Target, a [ribosomal protein bS18]-alanine N-acetyltransferase from Acholeplasmataceae: MIRKASLDDLQTIVDLENKVFGHTLGYAFLKQELLENEFSRMYVYTKNNQIIAYLSYRQIDTNADILNFLVDTPFQNQGIGKSLFEHVLLDMKEDGVNSLVLEVRTSNERAIYFYKKYGATIVTTIKNYYETEDAYMMYMEVK

Starting minibinder, 64 residues: MIKLLKIEVVRIKASDGSEKYIVFPILKLPNGPLPIYSIVTDKTDIEAKKKELKELAKKIYKIN

The two are predicted to dock like this:
Amino acid sequence: MIRKASLDDLQTIVDLENKVFGHTLGYAFLKQELLENEFSRMYVYTKNNQIIAYLSYRQIDTNADILNFLVDTPFQNQGIGKSLFEHVLLDMKEDGVNSLVLEVRTSNERAIYFYKKYGATIVTTIKNYYETEDAYMMYMEVK
Amino acid sequence: MIKLLKIEVVRIKASDGSEKYIVFPILKLPNGPLPIYSIVTDKTDIEAKKKELKELAKKIYKIN
Repeated sequence: MIRKASLDDLQTIVDLENKVFGHTLGYAFLKQELLENEFSRMYVYTKNNQIIAYLSYRQIDTNADILNFLVDTPFQNQGIGKSLFEHVLLDMKEDGVNSLVLEVRTSNERAIYFYKKYGATIVTTIKNYYETEDAYMMYMEVK
Repeated sequence: MIKLLKIEVVRIKASDGSEKYIVFPILKLPNGPLPIYSIVTDKTDIEAKKKELKELAKKIYKIN
């Protein structure tokens, strides 16, 4: 089940960020994004009342930027990320979004391949964005 | 404290052949980089959108 995140989800999201990424944006920052940032959109994917995936983005004008997108490790490679991403793309399209920007570690071949299937292309490299690793900035049109 | 380091501009080609520009901040968090806030715009609006983006970053992240 895909739904918008609530305040009660935030500690779980922090825990998932630490588990999957090895770091987190932090509870205070995510709370501010959820409650105070009118441009922010946060979605969770639940299975048996357990959050197993999370996607957040910001929308300014007709462009969206992915903030974070994760699937919990035991649930990866089961189409959950695809389902969540496509749900969010439909909502973006209904809101008038026509472009999407995101960042990915240059070593993250799986994520790069995933986004390329939706027409995303690498448009620049942001040096040392991830401390010891560069980021690709990827761009796609939302049609 | 979140810090605005600079504002970048990247030129792209849309599928209709038109040129568009991604305008985005490079921000610094105490515990790592912040994912980007970007605006996609035309060439003539780049400087106005840089100003808009700076003001937005101040409002959302409460920076000076």

The site spans a sheet and its neighbouring helices and loops. On the target, V101, V123, M137 and Y139 form a largely nonpolar patch facing the binder's first two strands. The binder's segment from P33 to S38 runs past target Y129, Y130, R58, N63 and D65, while its helix lies against target F39 and I60, near the acidic E36 and D61. All structures and binding outcomes described here are computational predictions, not measurements.

## Mutant 1: I26L/L56I

I26L/L56I improves predicted binding over the starting design and becomes the running best. Binder strand position 26 still only grazes target I126, and helix position 56 still rests against target F39 and I60. Elsewhere, binder L29 reaches target F29, binder I36 reaches target M137, and binder Y61 hydrogen-bonds to target E33. The pair may subtly reseat the binder, but neither substitution can be credited alone.

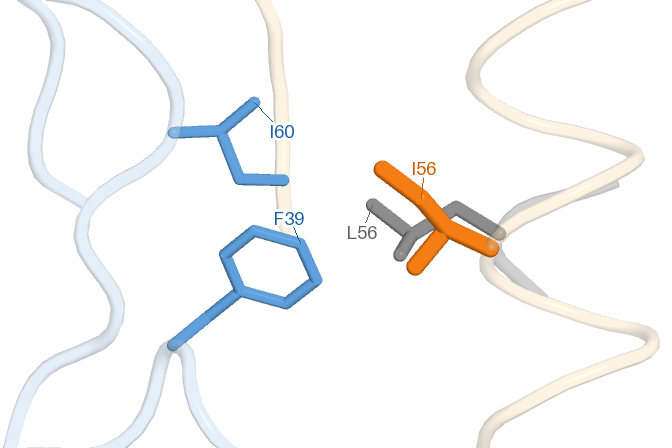
Binder L56I beside target F39 and I60, with the old side chain gray, the new one orange and target residues blue. Here and below, any dashes link polar atoms that lie close in one sampled model; the text goes by what most predictions agree on, which may be fewer bonds.

## Mutant 2: I22Y/I60H

With I22Y/I60H, predicted binding is greatly reduced. In the binder's second strand, Y22 keeps target V101 and M137 but loses Y139, suggesting that this patch suits a compact aliphatic group. In the helix, H60 retains the backbone hydrogen bond to target Q32 and touches target N37 and F39. Farther away, binder L34 loses its backbone hydrogen bond to target Y129.

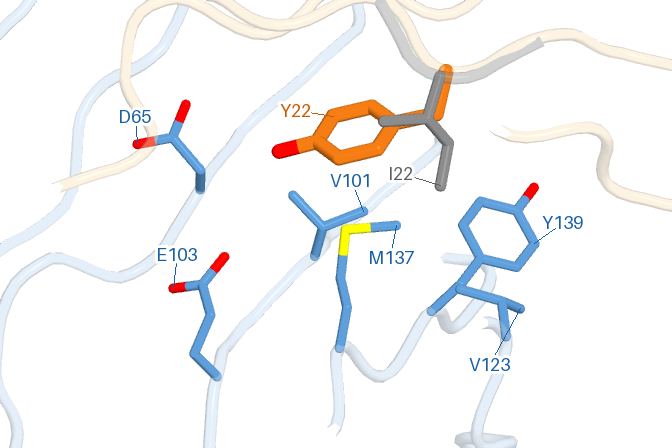
Binder I22Y with target V101, V123, M137 and Y139.

## Mutant 3: V10L/I36L

Predicted binding is reduced by V10L/I36L. Binder strand residue L10 meets target V123 and T124, as valine does. In the loop, binder L36 gains a backbone hydrogen bond to target Y129 but gives up contact with target M137. Both substitutions remove β-branching, which may alter the fit despite the similar hydrophobicity.

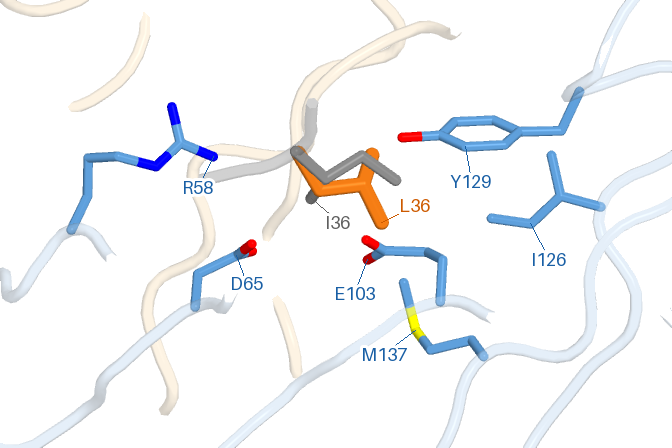
Binder I36L with target R58, E103, Y129 and M137.

## Mutant 4: I36L/I56L

I36L/I56L also reduces predicted binding. Binder I36 lies against target E103, Y129 and M137 and hydrogen-bonds through its backbone to R58, whereas L36 here only skims target R58 and D65. Restoring leucine at binder position 56 preserves the contacts with target F39 and I60. Both L36 mutants lose target M137, hinting that isoleucine fits this loop better, although I36L is never tested alone.

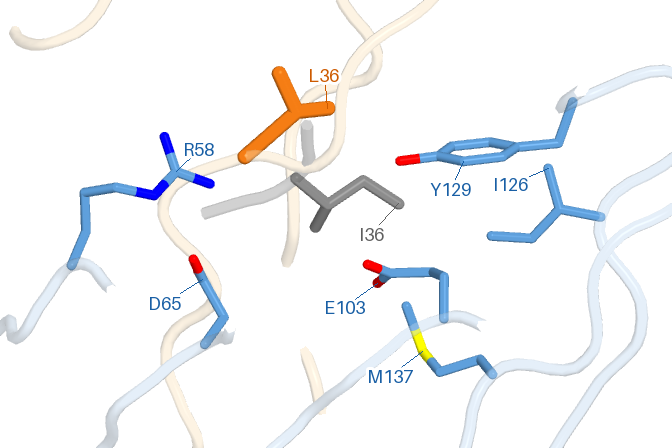
Binder I36L with target R58, D65, E103, Y129 and M137.

## Mutant 5: L34Q

The single substitution L34Q improves predicted binding and is carried forward. In the binder's third strand, leucine touches target F29 and bonds to target Y129 through its backbone. Glutamine instead lies against Y129 and offers it a side-chain hydrogen bond, a plausible match for a residue that is both aromatic and polar. Binder L29 and P30 also gain contacts with target L25, and P30 with target F29.

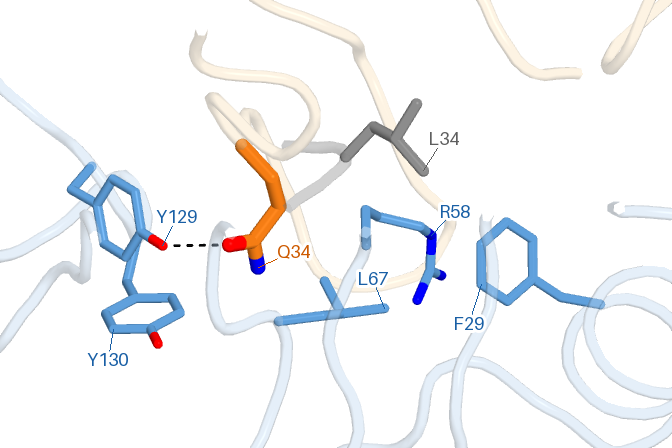
Binder L34Q with target F29, Y129 and Y130.

## Mutant 6: P33N

P33N leaves predicted binding reduced. Binder P33 only brushes target Y129, while asparagine forms a backbone-to-backbone hydrogen bond with it. However, binder Q34 loses its own bond to Y129, and binder L29 and P30 lose target L25 and F29, respectively. The rigid proline probably helps to position its neighbours.

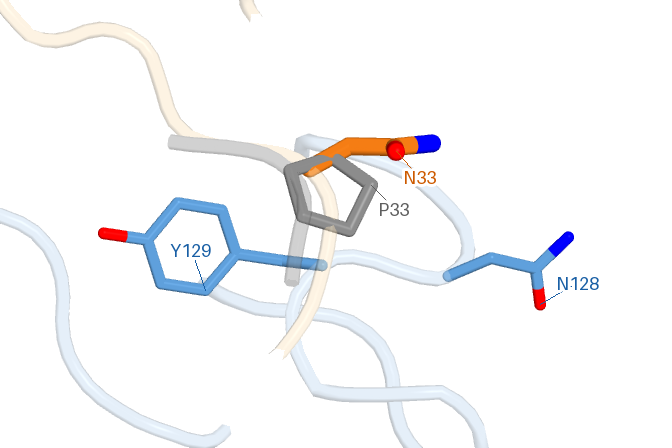
Binder P33N beside target N128 and Y129.

## Mutant 7: Q34W/I56L

For Q34W/I56L, predicted binding falls sharply. Binder W34 spreads across target L25, L67, Y129 and Y130 but lacks glutamine's hydrogen bond, and binder L56 touches target I60 as well as F39. Meanwhile, binder N31, I36 and Y37 lose target L25, L67 and F39, respectively. The bulky indole may displace the surrounding segment, though the reversion at position 56 could also contribute.

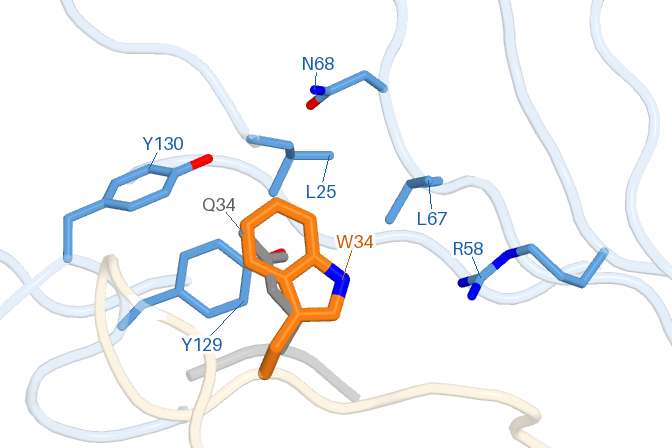
Binder Q34W with target L25, L67, Y129 and Y130.

## Mutant 8: I39Q/L53Y

I39Q/L53Y greatly reduces predicted binding. In the binder's fourth strand, Q39 hydrogen-bonds to target N63 but loses isoleucine's contact with target I60. In the helix, binder Y53 engages target I60 more fully than leucine and bonds to D61. These polar gains apparently fail to offset the losses, which include the side-chain hydrogen bond from binder S38 to target D65.

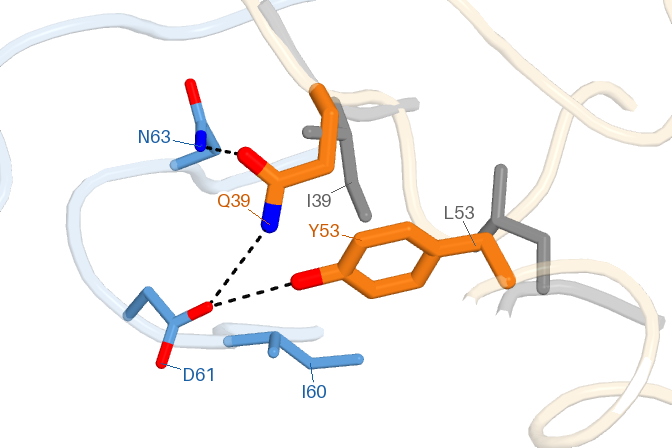
Binder I39Q/L53Y with target I60, D61 and N63.

## Mutant 9: N31Y/Q34N

Predicted binding is reduced with N31Y/Q34N. Binder loop residue N31 sits against target H23 and L25, whereas tyrosine merely grazes target T24. Binder N34 stays beside target Y129 but bonds to it through the backbone, perhaps because its amide has less reach than glutamine's. The salt bridge between binder K28 and target E131 is also lost.

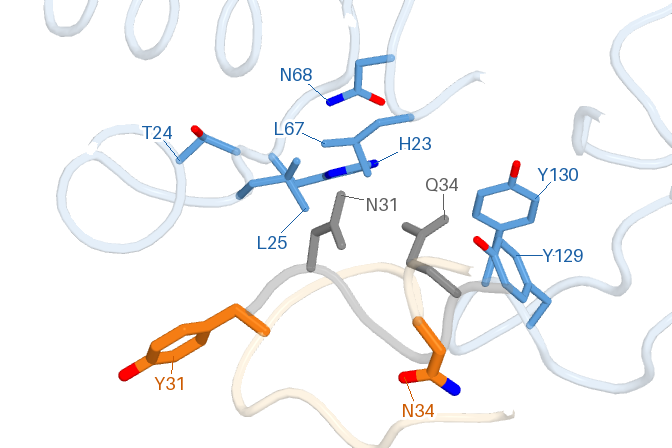
Binder N31Y/Q34N with target H23, T24, L25 and Y129.

## Mutant 10: F24D/Y37T

A large reduction in predicted binding follows F24D/Y37T. Binder strand residue D24 still touches target M137 but brings a negative charge near target D65 and E103. In the loop, binder T37 keeps target I60 while losing tyrosine's hydrogen bond to target N37 and its contacts with F39 and R58. Charge repulsion and lost aromatic surface are both likely costs.

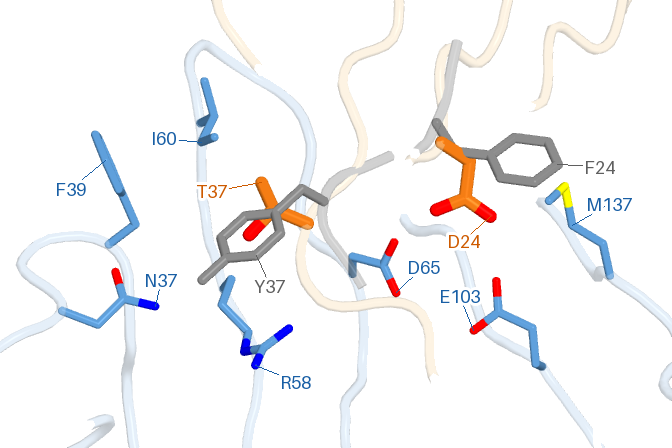
Binder F24D/Y37T with target N37, F39, R58, D65, E103 and M137.

## Mutant 11: Q34L/I60N

Q34L/I60N strongly reduces predicted binding. Back at leucine, binder position 34 holds target Y129 only by a backbone hydrogen bond. Binder N60 makes glancing contact with target Q32 and N37, losing isoleucine's backbone bond to Q32 and its contact with F39. The mutant thus appears to loosen two separate parts of the interface.

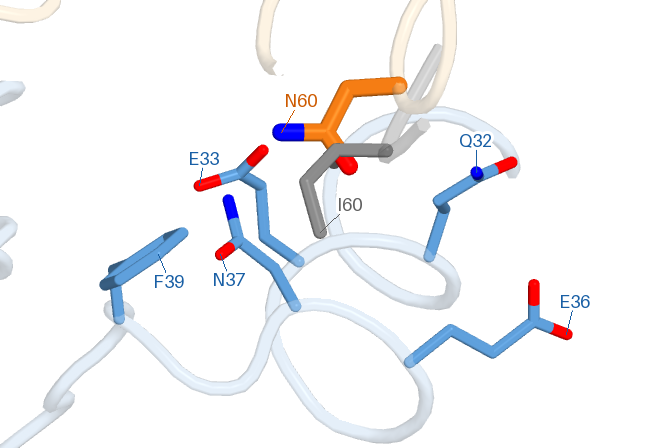
Binder I60N with target Q32, N37 and F39.

## Mutant 12: I60P/Y61H

Under I60P/Y61H, predicted binding is greatly reduced. Binder P60 has no consistent partner on the target. Binder H61 only skirts target Q32, E33, E36 and N37, whereas tyrosine lies against target F29 and E33 and hydrogen-bonds to the latter. Proline may distort the end of the helix, and histidine may be too short to replace tyrosine.

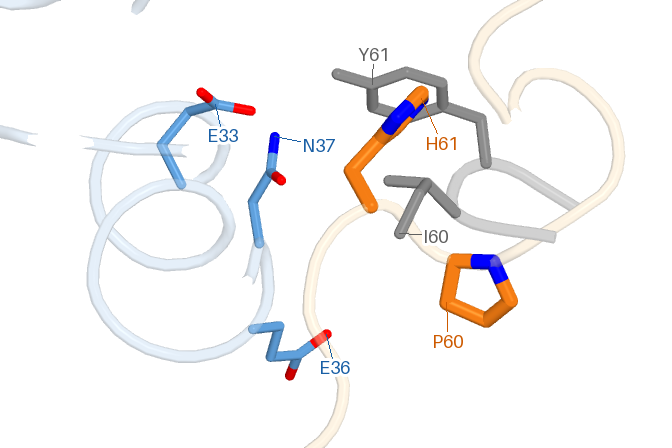
Binder I60P/Y61H near target E33, E36 and N37, with the old binder laid onto the new pose.

## Mutant 13: Q34M

Q34M alone greatly reduces predicted binding. Binder M34 contacts target L67 and Y129, but the hydrogen bond to Y129 disappears, and binder I36 loses target L67. Because methionine is close to glutamine in size, the result suggests that the amide matters here, beyond simply filling the space.

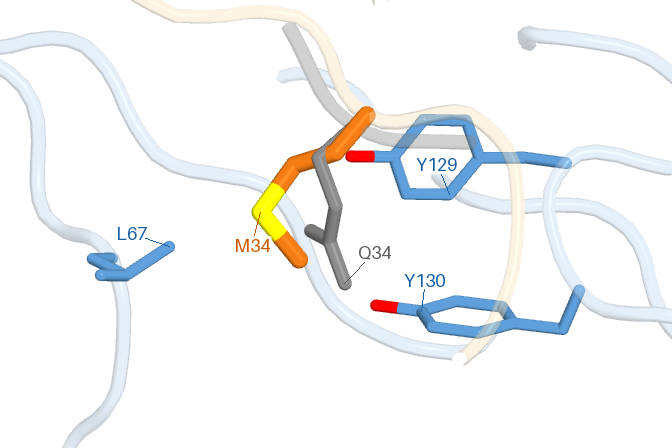
Binder Q34M with target L67, Y129 and Y130.

## Mutant 14: I60N

On its own, I60N reduces predicted binding. Binder N60 keeps the backbone hydrogen bond to target Q32 and the contact with target N37, but no longer reaches F39. Binder S38 also loses its hydrogen bonds to target D65. A small polar side chain seems a poor substitute for isoleucine against the F39 ring.

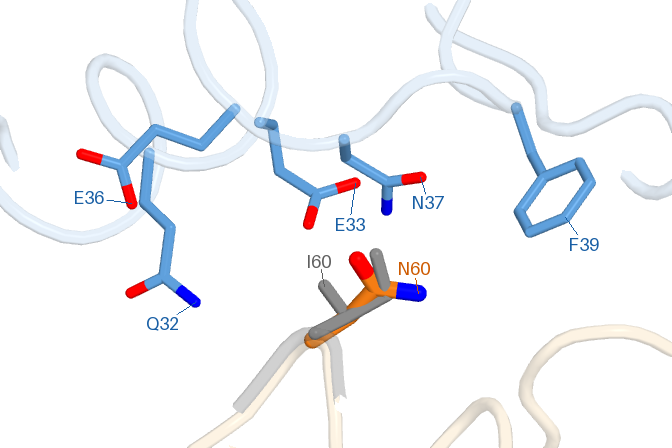
Binder I60N with target Q32, N37 and F39.

## Mutant 15: S15Y/K59R

Predicted binding is improved by S15Y/K59R, which becomes the running best. Binder loop residue S15 bonds only to target E141. Tyrosine keeps the backbone bond, hydrogen-bonds to the backbone of target G119 and E141, and lies along target Y139, M140, E141 and K143. In the helix, binder R59 forms a salt bridge with target E38, which lysine hardly reaches. Either gain could explain the result, which comes even though binder Q34 loses its hydrogen bond to target Y129.

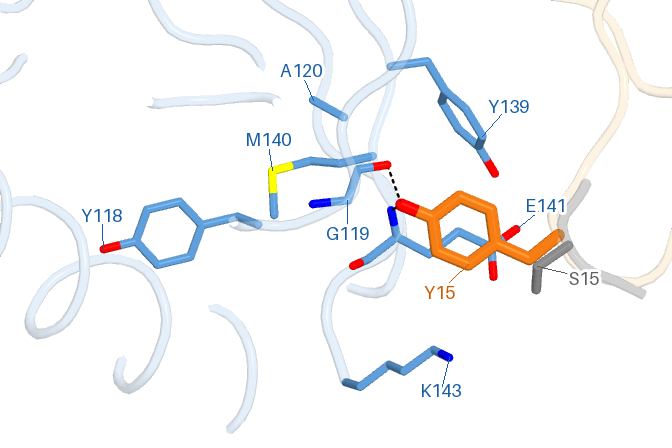
Binder S15Y with target G119, Y139, M140, E141 and K143.

## Mutant 16: P33R

P33R reduces predicted binding. Binder P33 now lies against target E131, while arginine turns to target H23 and L25. New hydrogen bonds appear nearby, but binder L29 and P30 lose target L25, and P30 also loses target F29. As with P33N, removing proline seems to unsettle the preceding loop.

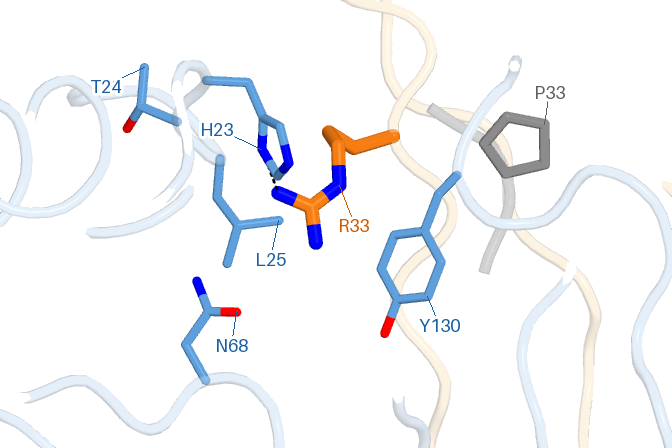
Binder P33R near target H23, T24 and L25, with the old binder laid onto the new pose.

## Mutant 17: F24Y/K43E

With F24Y/K43E, predicted binding is reduced. Binder Y24 keeps target M137 but loses phenylalanine's contact with I126, and binder V40 loses its backbone bond to target N63. The added hydroxyl may be unwelcome on this nonpolar patch. Binder helix position 43 makes no lasting target contact as either residue, although a charge reversal could act at a distance.

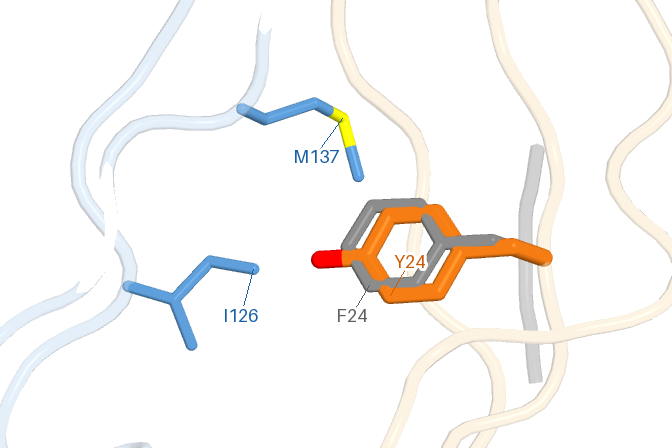
Binder F24Y with target I126 and M137.

## Mutant 18: E8D/P33N

E8D/P33N results in reduced predicted binding. Binder strand position 8 stays clear of the target in both forms, and binder N33 gives up proline's contact with target E131 without finding another. Binder P30 again loses target F29, in line with the other replacements of P33.

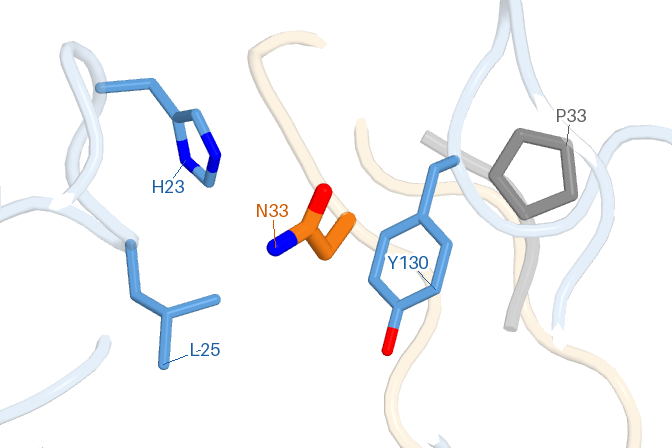
Binder P33N near target H23, L25 and Y130, with the old binder laid onto the new pose.

## Mutant 19: Q34M/P35A

Predicted binding is reduced for Q34M/P35A. Binder M34 trades target Y129 and Y130 for L67. Binder A35 gains a backbone hydrogen bond to target Y129 but loses proline's contacts with target E103, I126, Y129 and M137. Q34M is already unfavourable alone, so the share due to P35A is uncertain.

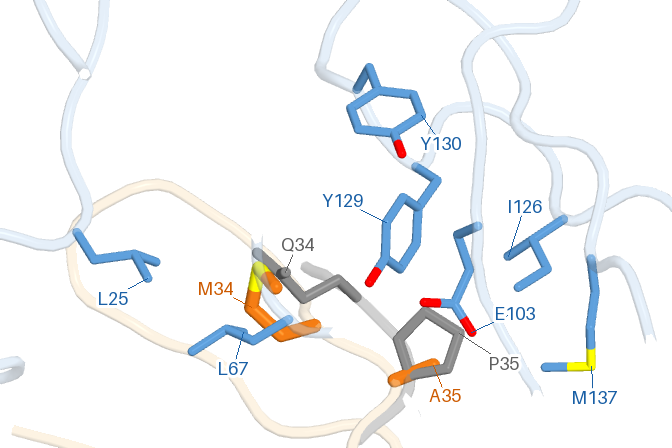
Binder Q34M/P35A with target L67, E103, I126, Y129, Y130 and M137.

## The final design

Mutant 15 is the best design overall, carrying S15Y/I26L/L34Q/L56I/K59R. Its predicted binding is greatly improved over the start, and its interface is modelled with confidence.

Final sequence: MIKLLKIEVVRIKAYDGSEKYIVFPLLKLPNGPQPIYSIVTDKTDIEAKKKELKEIAKRIYKIN

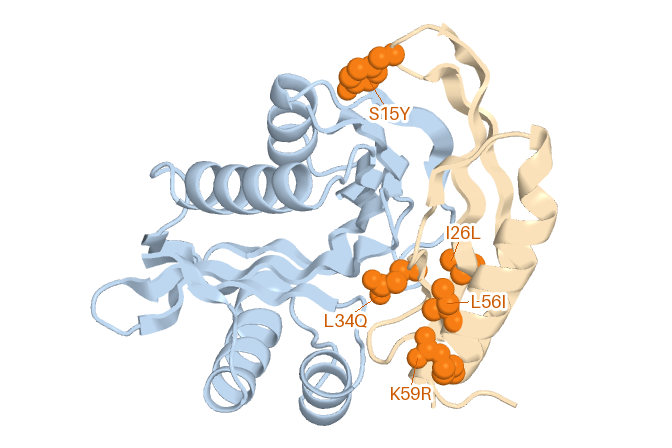
The final complex, with the target pale blue, the binder pale orange and side chains that differ from the start as orange spheres.

## What the target wants

On the target's sheet, the predictions favour nonpolar binder side chains: V10, I12, I22 and F24 cover target V101, V123, T124, I126, M137 and Y139. At its edge, binder Y15 adds aromatic surface and hydrogen bonds around target E141, although its benefit is not separated from that of R59.

In the central segment, they favour proline at binder position 33 and glutamine at 34, beside target Y129 and Y130. These preferences rest on single substitutions, though glutamine's hydrogen bond does not persist in the final model. Binder P35, I36, Y37 and I39 supply close nonpolar contacts, while the backbone of Y37, S38 and V40 bonds to target D65 and N63.

Along the binder's helix, the predictions favour I56 and I60 against target F39, Y61 against target F29 and E33, and positive charges at 59 and 62 opposite target E38 and E36.

They disfavour replacing binder P33, putting a hydrophobic residue at 34 or putting asparagine at 60. Paired substitutions also caution against leucine at 36, proline at 60 and an acid at 24, near target D65 and E103. An extra hydrogen bond often fails to improve predicted binding when neighbouring nonpolar contacts are lost.